Designing an antibody Fv against a Marispirochaeta coiled coil domain-containing protein

The target was this sequence: MKEEDKEKLKSNINSTIDKVDAKLEELKARRKELSGEIRRQIDTRIAELEKKRKELVAQSSEFGKSAGEAARDLSEGLKSALKDLEAGVSAAWKEFRKH

The starting Fv, with its heavy (H:) and light (L:) chains each numbered sequentially, was: VH: QVQLQQSGADLVRPGASVKLSCTASGFTSTSPFMHWVKQRPEQGLEWIGRINPERGRAKYAPKFQDKATLTADTSSNTAYLQLSSLTSEDTAVYYCGRPLDEPSWGQGTTLTVSS VL: DIVMTQSQKLMSTSVGDRVSITCKASQIVDESVAWYQQKPGQSPKPLIYLALFRHTGVPDRFTGSGSGTDFTLTINNVQSDDLADYFCLQIYTDPHTFGAGTKLELK

Computed backbone of the complex, before any changes:
């Protein structure tokens, strides 16, 4: 991988982490008003997302030792996990408001 | 509770730079960010941007991209707003804080840019 | 940028009245709206987060409502201490944007 391509991938990974951090701030606030099993399910998803985030941060620090494909795959997994969490929180929030 | 203490009022000349500070004390929220806003009487409140102190990474509103620099020192729980190439348009009250927390904002720092 | 429009710049009221302050987003922002109170010489104080929920210590005569694009802050049984400027804020997307404010004054 060319040095220019490594810098672009590193920049994209950092942008992804920044987006996740911003969305987590909002999602954690929404989840504070949830309770019971719904809140526990959301907390589990948040913990899984934070684990993936931690792994991606570690891969980003080790860039040049690990294959860029591994870091790219973690980045795509983190984006997918965030999307699933957003959908889950939105659905839980709509159900909360009905009652 | 989190308390936010901002640096004191400042009077500076056009063309200079200034660095405003915001120190958090007490238990912090789960939010990883410190936000900055600008308030002028006729233009209201404007979001400057946010910084994640642990990562040292900031995001800026486009209007402030070339005006503001956000930094932080985790050892002192202090965030900084640096404003460059000051003009009279930078005369304002500046707040640090977290929109979803209680309290949301510090007491504000008045900056006056005057020749 | 999402424009947050508070169409009422000034509202006159009396103690004991019910007042509704509106805020309209130029795009859908779900429930990602906050409301603030500001008195002269003070920093903005948080009232409502996520369109609906009162911050700690906010009297229950303050209620927030709305979702999507249309949001309302309602003050029941207005007190003289409630005379202030009121701002909405969207945090749905960057840049975060504020309404221009609604001043509540005594008749």

All structures and binding outcomes here were computed, and none was measured.

The first mutant was L:Y49→W/L:Y92→N. Framework residue L:Y49 lay against the target's E33 and hydrogen-bonded to it, while L:Y92 in CDR-L3 had no steady contact. (Residues without a prefix are the target's.) This variant was predicted to bind far worse. It could not be placed reliably on the target. Tryptophan is bulkier and lacks the tyrosine hydroxyl, but either edit could have been responsible.

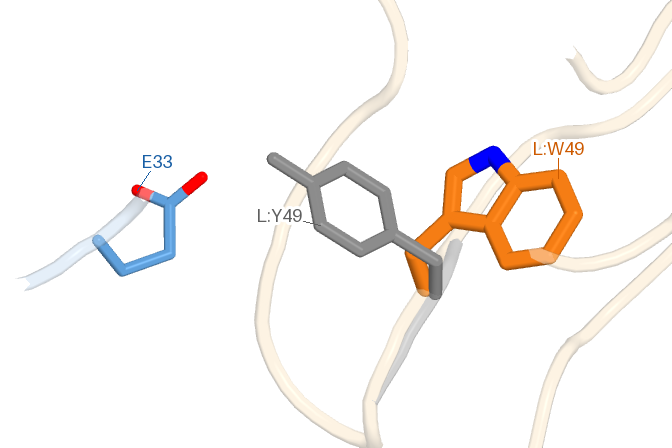
L:Y49→W near E33, laid onto the earlier design's pose, with the old side chain gray, the new one orange and the target's residues blue. In every panel, a dashed line is a polar contact in that particular model; the text goes by what most predictions agree on, which may be fewer bonds.

Next came H:R57→K/H:L100→F. In CDR-H2, H:R57 touched N14 and formed a salt bridge with D18; in CDR-H3, H:L100 rested against E25. The prediction was a large regression from the starting design. Again no trustworthy pose emerged. Keeping the positive charge was not enough in this pair, and the larger ring may have crowded the target's helix.

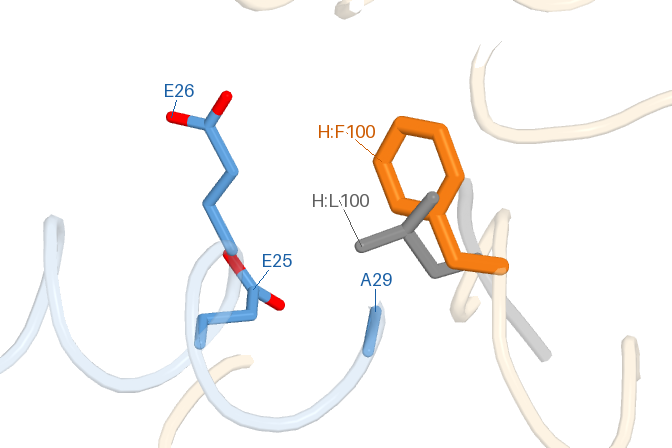
H:L100→F near E25, E26 and A29, laid onto the earlier design's pose.

L:E31→D shortened a CDR-L1 side chain that formed a salt bridge with R30. Here, predicted binding got better, and the mutant became the working design. The aspartate kept that bridge, added another to R97 and hydrogen-bonded to W93. The shorter acid probably sat better between the two arginines.

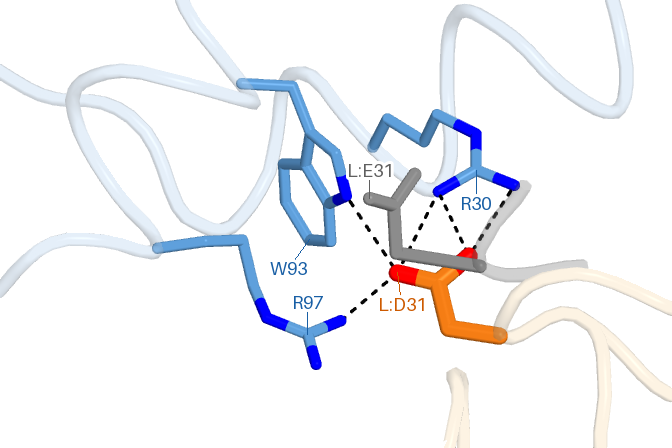
L:E31→D with R30, W93 and R97.

H:P53→T/H:R55→I changed two CDR-H2 residues. H:P53 had no steady contact. H:R55 hydrogen-bonded to N14, touched I17 and paired with D18, but also lay close to the like charge of R53. The pair appeared to improve binding in the model, and both edits were carried forward. The threonine stayed clear of the target, while the isoleucine nestled against N14, I17, D18 and V57, and H:N52 gained a hydrogen bond to D18. Covering a partly nonpolar patch and removing a repulsion plausibly helped, though losing the proline may have mattered too.

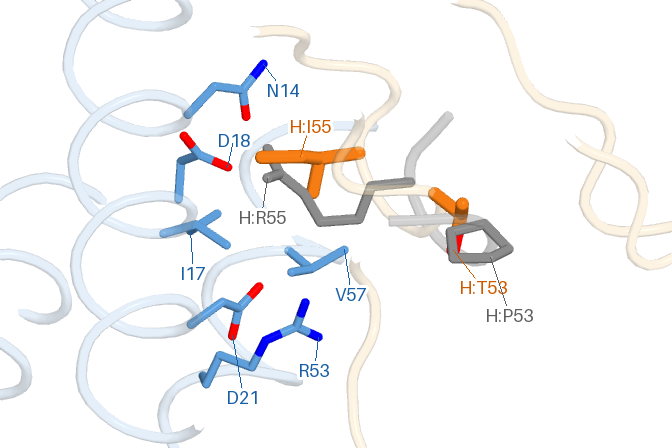
H:R55→I/H:P53→T with N14, I17, D18, D21, R53 and V57.

In H:I55→H/H:K59→R, that isoleucine was replaced along with a CDR-H2 lysine that only grazed D18. Affinity was estimated to be far lower than the working design's. The histidine hydrogen-bonded to D21 but gave up the isoleucine's packing, and the arginine found no steady partner. One polar bond was probably a poor trade for that snug fit.

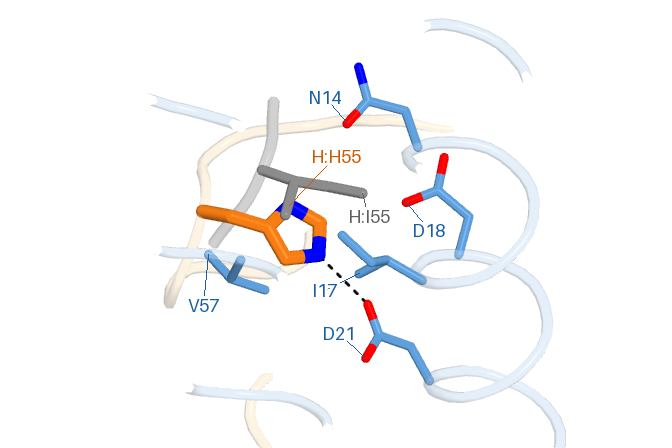
H:I55→H with N14, I17, D18, D21 and V57.

The next mutant was H:F33→W/H:R57→K. H:F33 in CDR-H1 covered D18, D21 and A22, and H:R57 touched S15 and bridged to D18. Computed affinity decreased sharply, and no dependable pose was found. Tryptophan may have been too large for the space over A22, but the lysine had now appeared in two such mutants, so the blame was unclear.

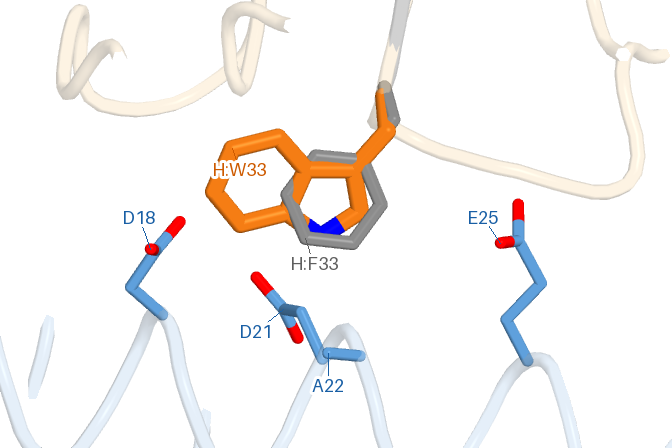
H:F33→W near D18, D21, A22 and E25, laid onto the earlier design's pose.

L:L52→I/L:F53→L turned to CDR-L2, where L:L52 leaned on R97 and L:F53 on E33, W93 and F96. The variant was predicted to bind about equally and was not kept. Both new side chains reached the same partners, although L:Y49 lost its bond to E33. This patch seemed to accept nonpolar groups of different shapes.

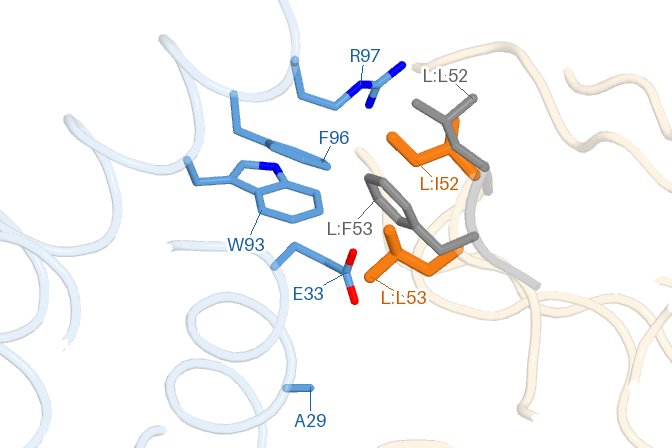
L:F53→L/L:L52→I with A29, E33, W93, F96 and R97.

H:F33→I/L:D31→I replaced both the ring over D18, D21 and A22 and the acid bonded to R30, R97 and W93. The model showed a large regression from the working design. H:I33 touched D21 and E25 but not A22, while L:I31 lay against R30 and W93 without the salt bridges. Neighboring L:D30 picked up R30, which apparently did not make up for the lost ring and charge.

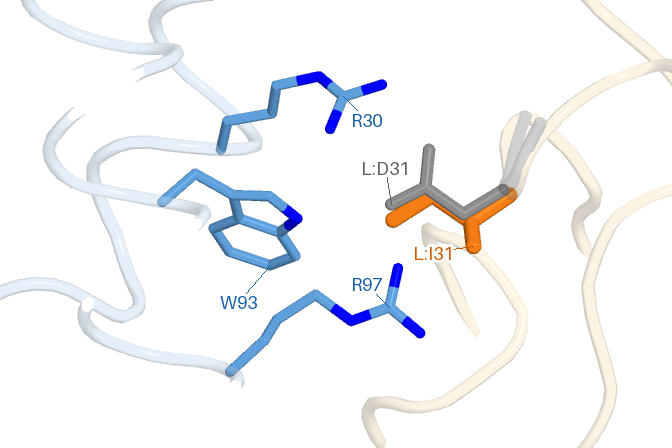
L:D31→I with R30, W93 and R97.

H:L100→I moved the branch point of a side chain resting on E25 and A29. Predicted binding stayed about where it was, so the leucine remained. Isoleucine only skimmed those two residues, suggesting that tight packing here contributed little.

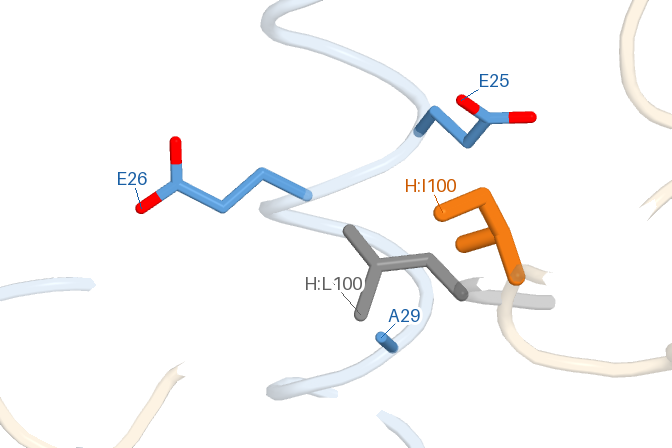
H:L100→I with E25, E26 and A29.

L:F53→H put a polar ring in place of the one touching E33, W93 and F96. It appeared to have little effect on modelled binding and was not adopted. Histidine left the two aromatic residues but hydrogen-bonded to E33, perhaps a roughly even exchange.

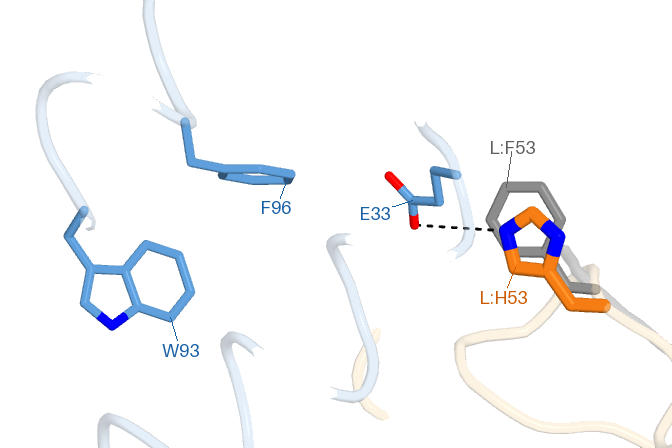
L:F53→H with E33, W93 and F96.

L:L50→D introduced a charge into CDR-L2, where the leucine lay against A29, R30 and W93. Estimated affinity was far lower than the working design's. The aspartate did form a salt bridge with R30, but it also sat near E33, and both L:Y49's bond to E33 and L:D31's links to W93 and R97 disappeared. Repulsion and lost nonpolar cover likely outweighed the new ion pair.

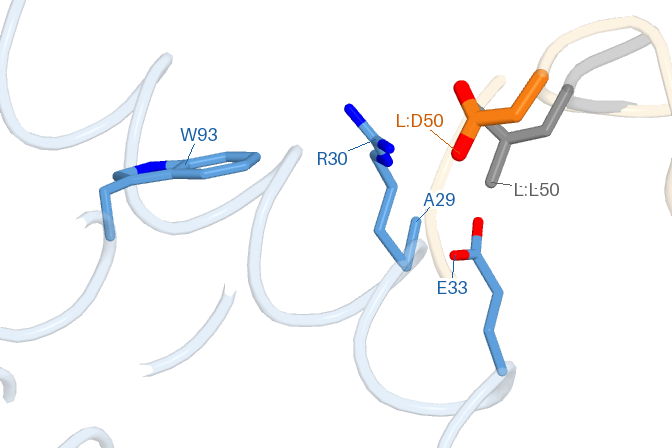
L:L50→D with A29, R30, E33 and W93.

H:L100→T/L:D31→E altered the leucine on E25 and A29 and restored the original acid beside R30, R97 and W93. Computed affinity roughly matched that of the working design, which stood unchanged. The threonine hydrogen-bonded to E25, and the glutamate held all three of the aspartate's partners. Aspartate's earlier advantage may have depended on the surrounding design, or the threonine may have offset its loss.

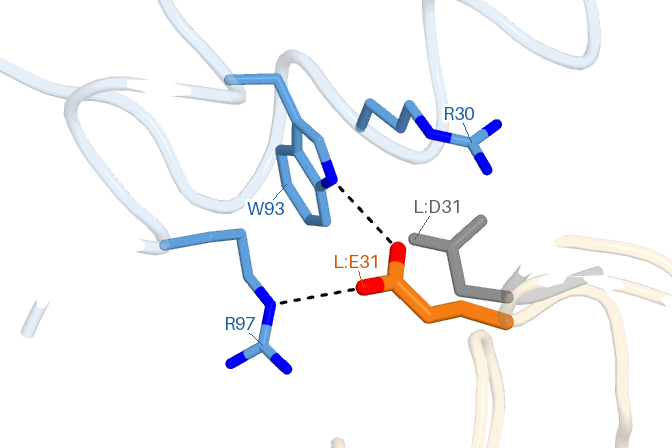
L:D31→E with R30, W93 and R97.

L:Y49→F removed just the hydroxyl that hydrogen-bonded to E33. This variant was predicted to bind worse. The bare ring hardly reached A29 and E33, and nearby light-chain contacts with W93 and R97 fell away. The hydroxyl probably helped seat this side of the Fv, though the bond alone could not be the whole story, since the L:L52→I/L:F53→L mutant had lost it without penalty.

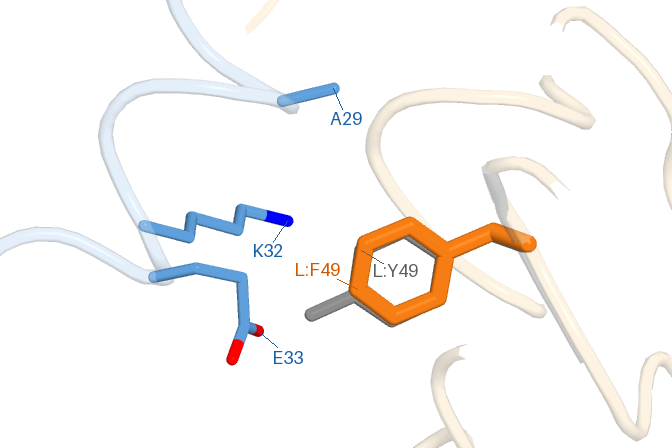
L:Y49→F with A29, K32 and E33.

H:R57→F/H:P99→V replaced the arginine that touched S15 and bridged to D18, together with a CDR-H3 proline that had no steady contact. The prediction was an improvement, and this became the working design. The phenylalanine spread across N14, S15 and D18, H:R50 took over the salt bridge with D18, and H:E54 met R53. Meanwhile, L:D31 lost its bonds to W93 and R97. The ring may have added cover while a neighbor supplied the charge, but the valine, though away from the target, could have helped by reshaping its loop.

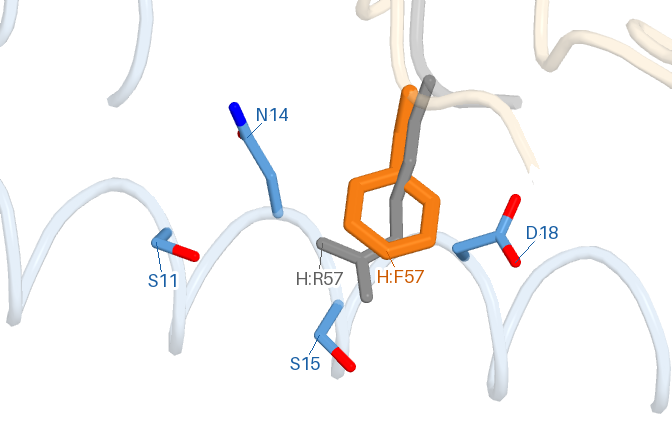
H:R57→F with S11, N14, S15 and D18.

L:Y92→H changed the CDR-L3 tyrosine that had no steady partner on the target. Predicted binding stayed much the same, and the edit was dropped. The histidine made no lasting contact either. This hinted that the first mutant's trouble lay with L:W49, although asparagine at L:92 was never tested alone.

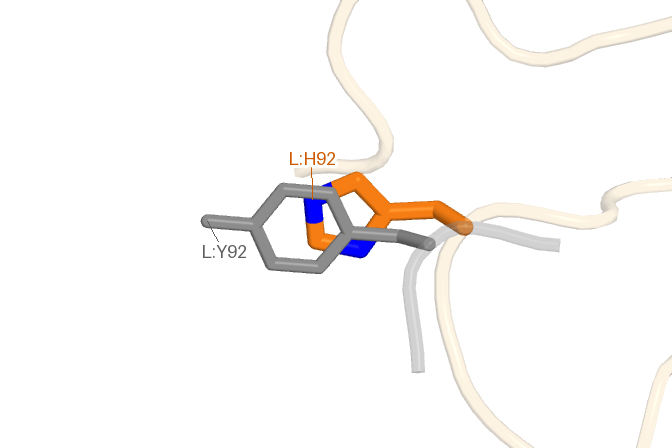
L:Y92→H, with no target residue close enough to be drawn.

H:D101→E/H:E102→L changed two CDR-H3 acids, the first salt-bridged to K32 and the second just brushing it. In the model, the pair appeared to make little difference and was not kept. H:E101 lay against K28 instead, and H:L102 remained at the fringe, so the bridge to K32 looked dispensable.

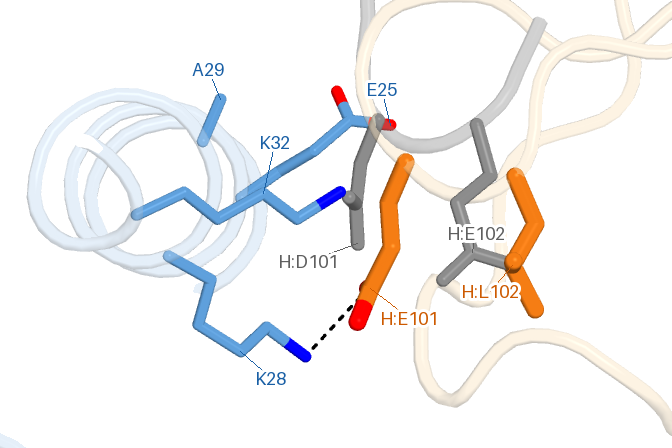
H:D101→E/H:E102→L with E25, K28, A29 and K32.

H:S31→I/H:F33→W enlarged two CDR-H1 residues, a serine hydrogen-bonded to E25 and the ring on D21, A22 and E25. Affinity was estimated to be far below the working design's. The isoleucine touched D21 and E25 without the hydrogen bond, the tryptophan shifted to D18 and D21, and H:N52 lost its bond to D18. The added bulk may have pushed the loops out of register with the helix.

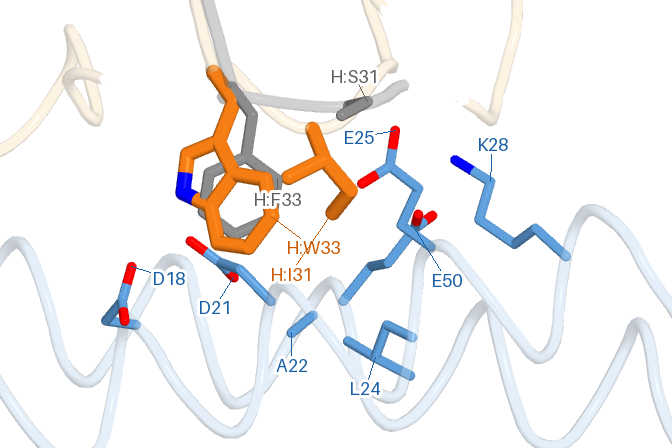
H:F33→W/H:S31→I with D18, D21, A22, L24, E25, K28 and E50.

H:F33→T/L:D31→A shrank both that same ring and the acid paired with R30. Computed affinity decreased greatly relative to the working design. Neither new residue kept a steady contact, and H:N52, H:E54 and H:I55 each lost one. Two anchors had probably gone at once, and their shares could not be separated.

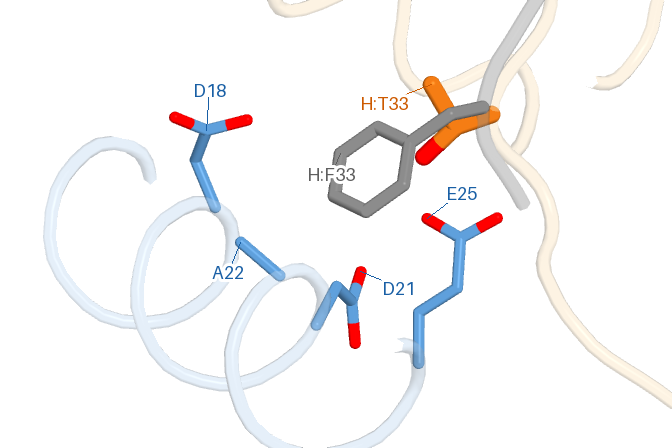
H:F33→T with D18, D21, A22 and E25.

The best design overall was therefore the one carrying H:P53→T/H:R55→I/H:R57→F/H:P99→V/L:E31→D. It had a confidently modelled interface and was predicted to bind far better than the start.

Its sequence was: VH: QVQLQQSGADLVRPGASVKLSCTASGFTSTSPFMHWVKQRPEQGLEWIGRINTEIGFAKYAPKFQDKATLTADTSSNTAYLQLSSLTSEDTAVYYCGRVLDEPSWGQGTTLTVSS VL: DIVMTQSQKLMSTSVGDRVSITCKASQIVDDSVAWYQQKPGQSPKPLIYLALFRHTGVPDRFTGSGSGTDFTLTINNVQSDDLADYFCLQIYTDPHTFGAGTKLELK

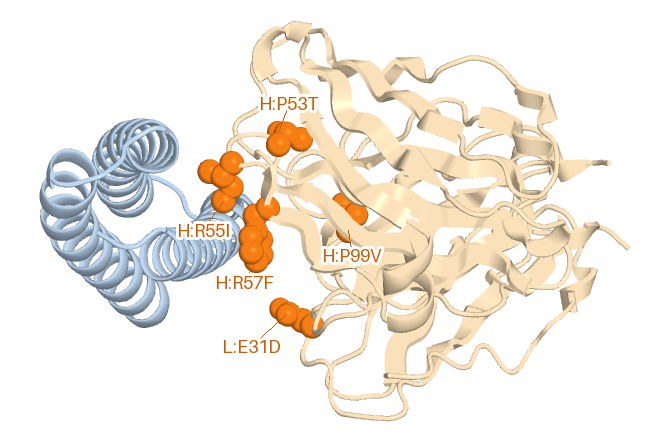
The whole final complex, with the target pale blue, the binder pale orange and the side chains that differ from the start as orange spheres.

So what did this target want? The predictions favored a binder lying along the helical face from N14 to E33. At one end, they favored nonpolar cover from H:I55, over I17 and V57, and H:F57, over N14 and S15, although each arrived with a second edit. Around them, H:R50 paired with D18, H:E54 with R53, and H:N52 bonded to D18 and D21. In the middle, they favored phenylalanine at H:33 over A22, with a small hydrogen-bonding H:S31 beside E25. At the other end, they favored an acid at L:31 for R30, a nonpolar L:L50, and the hydroxyl-bearing L:Y49 for E33. There was more freedom at L:52, L:53, L:92 and H:100 to H:102.

The clearest things to avoid, by these predictions, were an acid at L:50 and removal of the L:Y49 hydroxyl. Every mutant that replaced H:F33, removed the charge at L:31, or introduced H:H55, H:K57 or H:F100 was also predicted to bind far worse, though always with another edit alongside.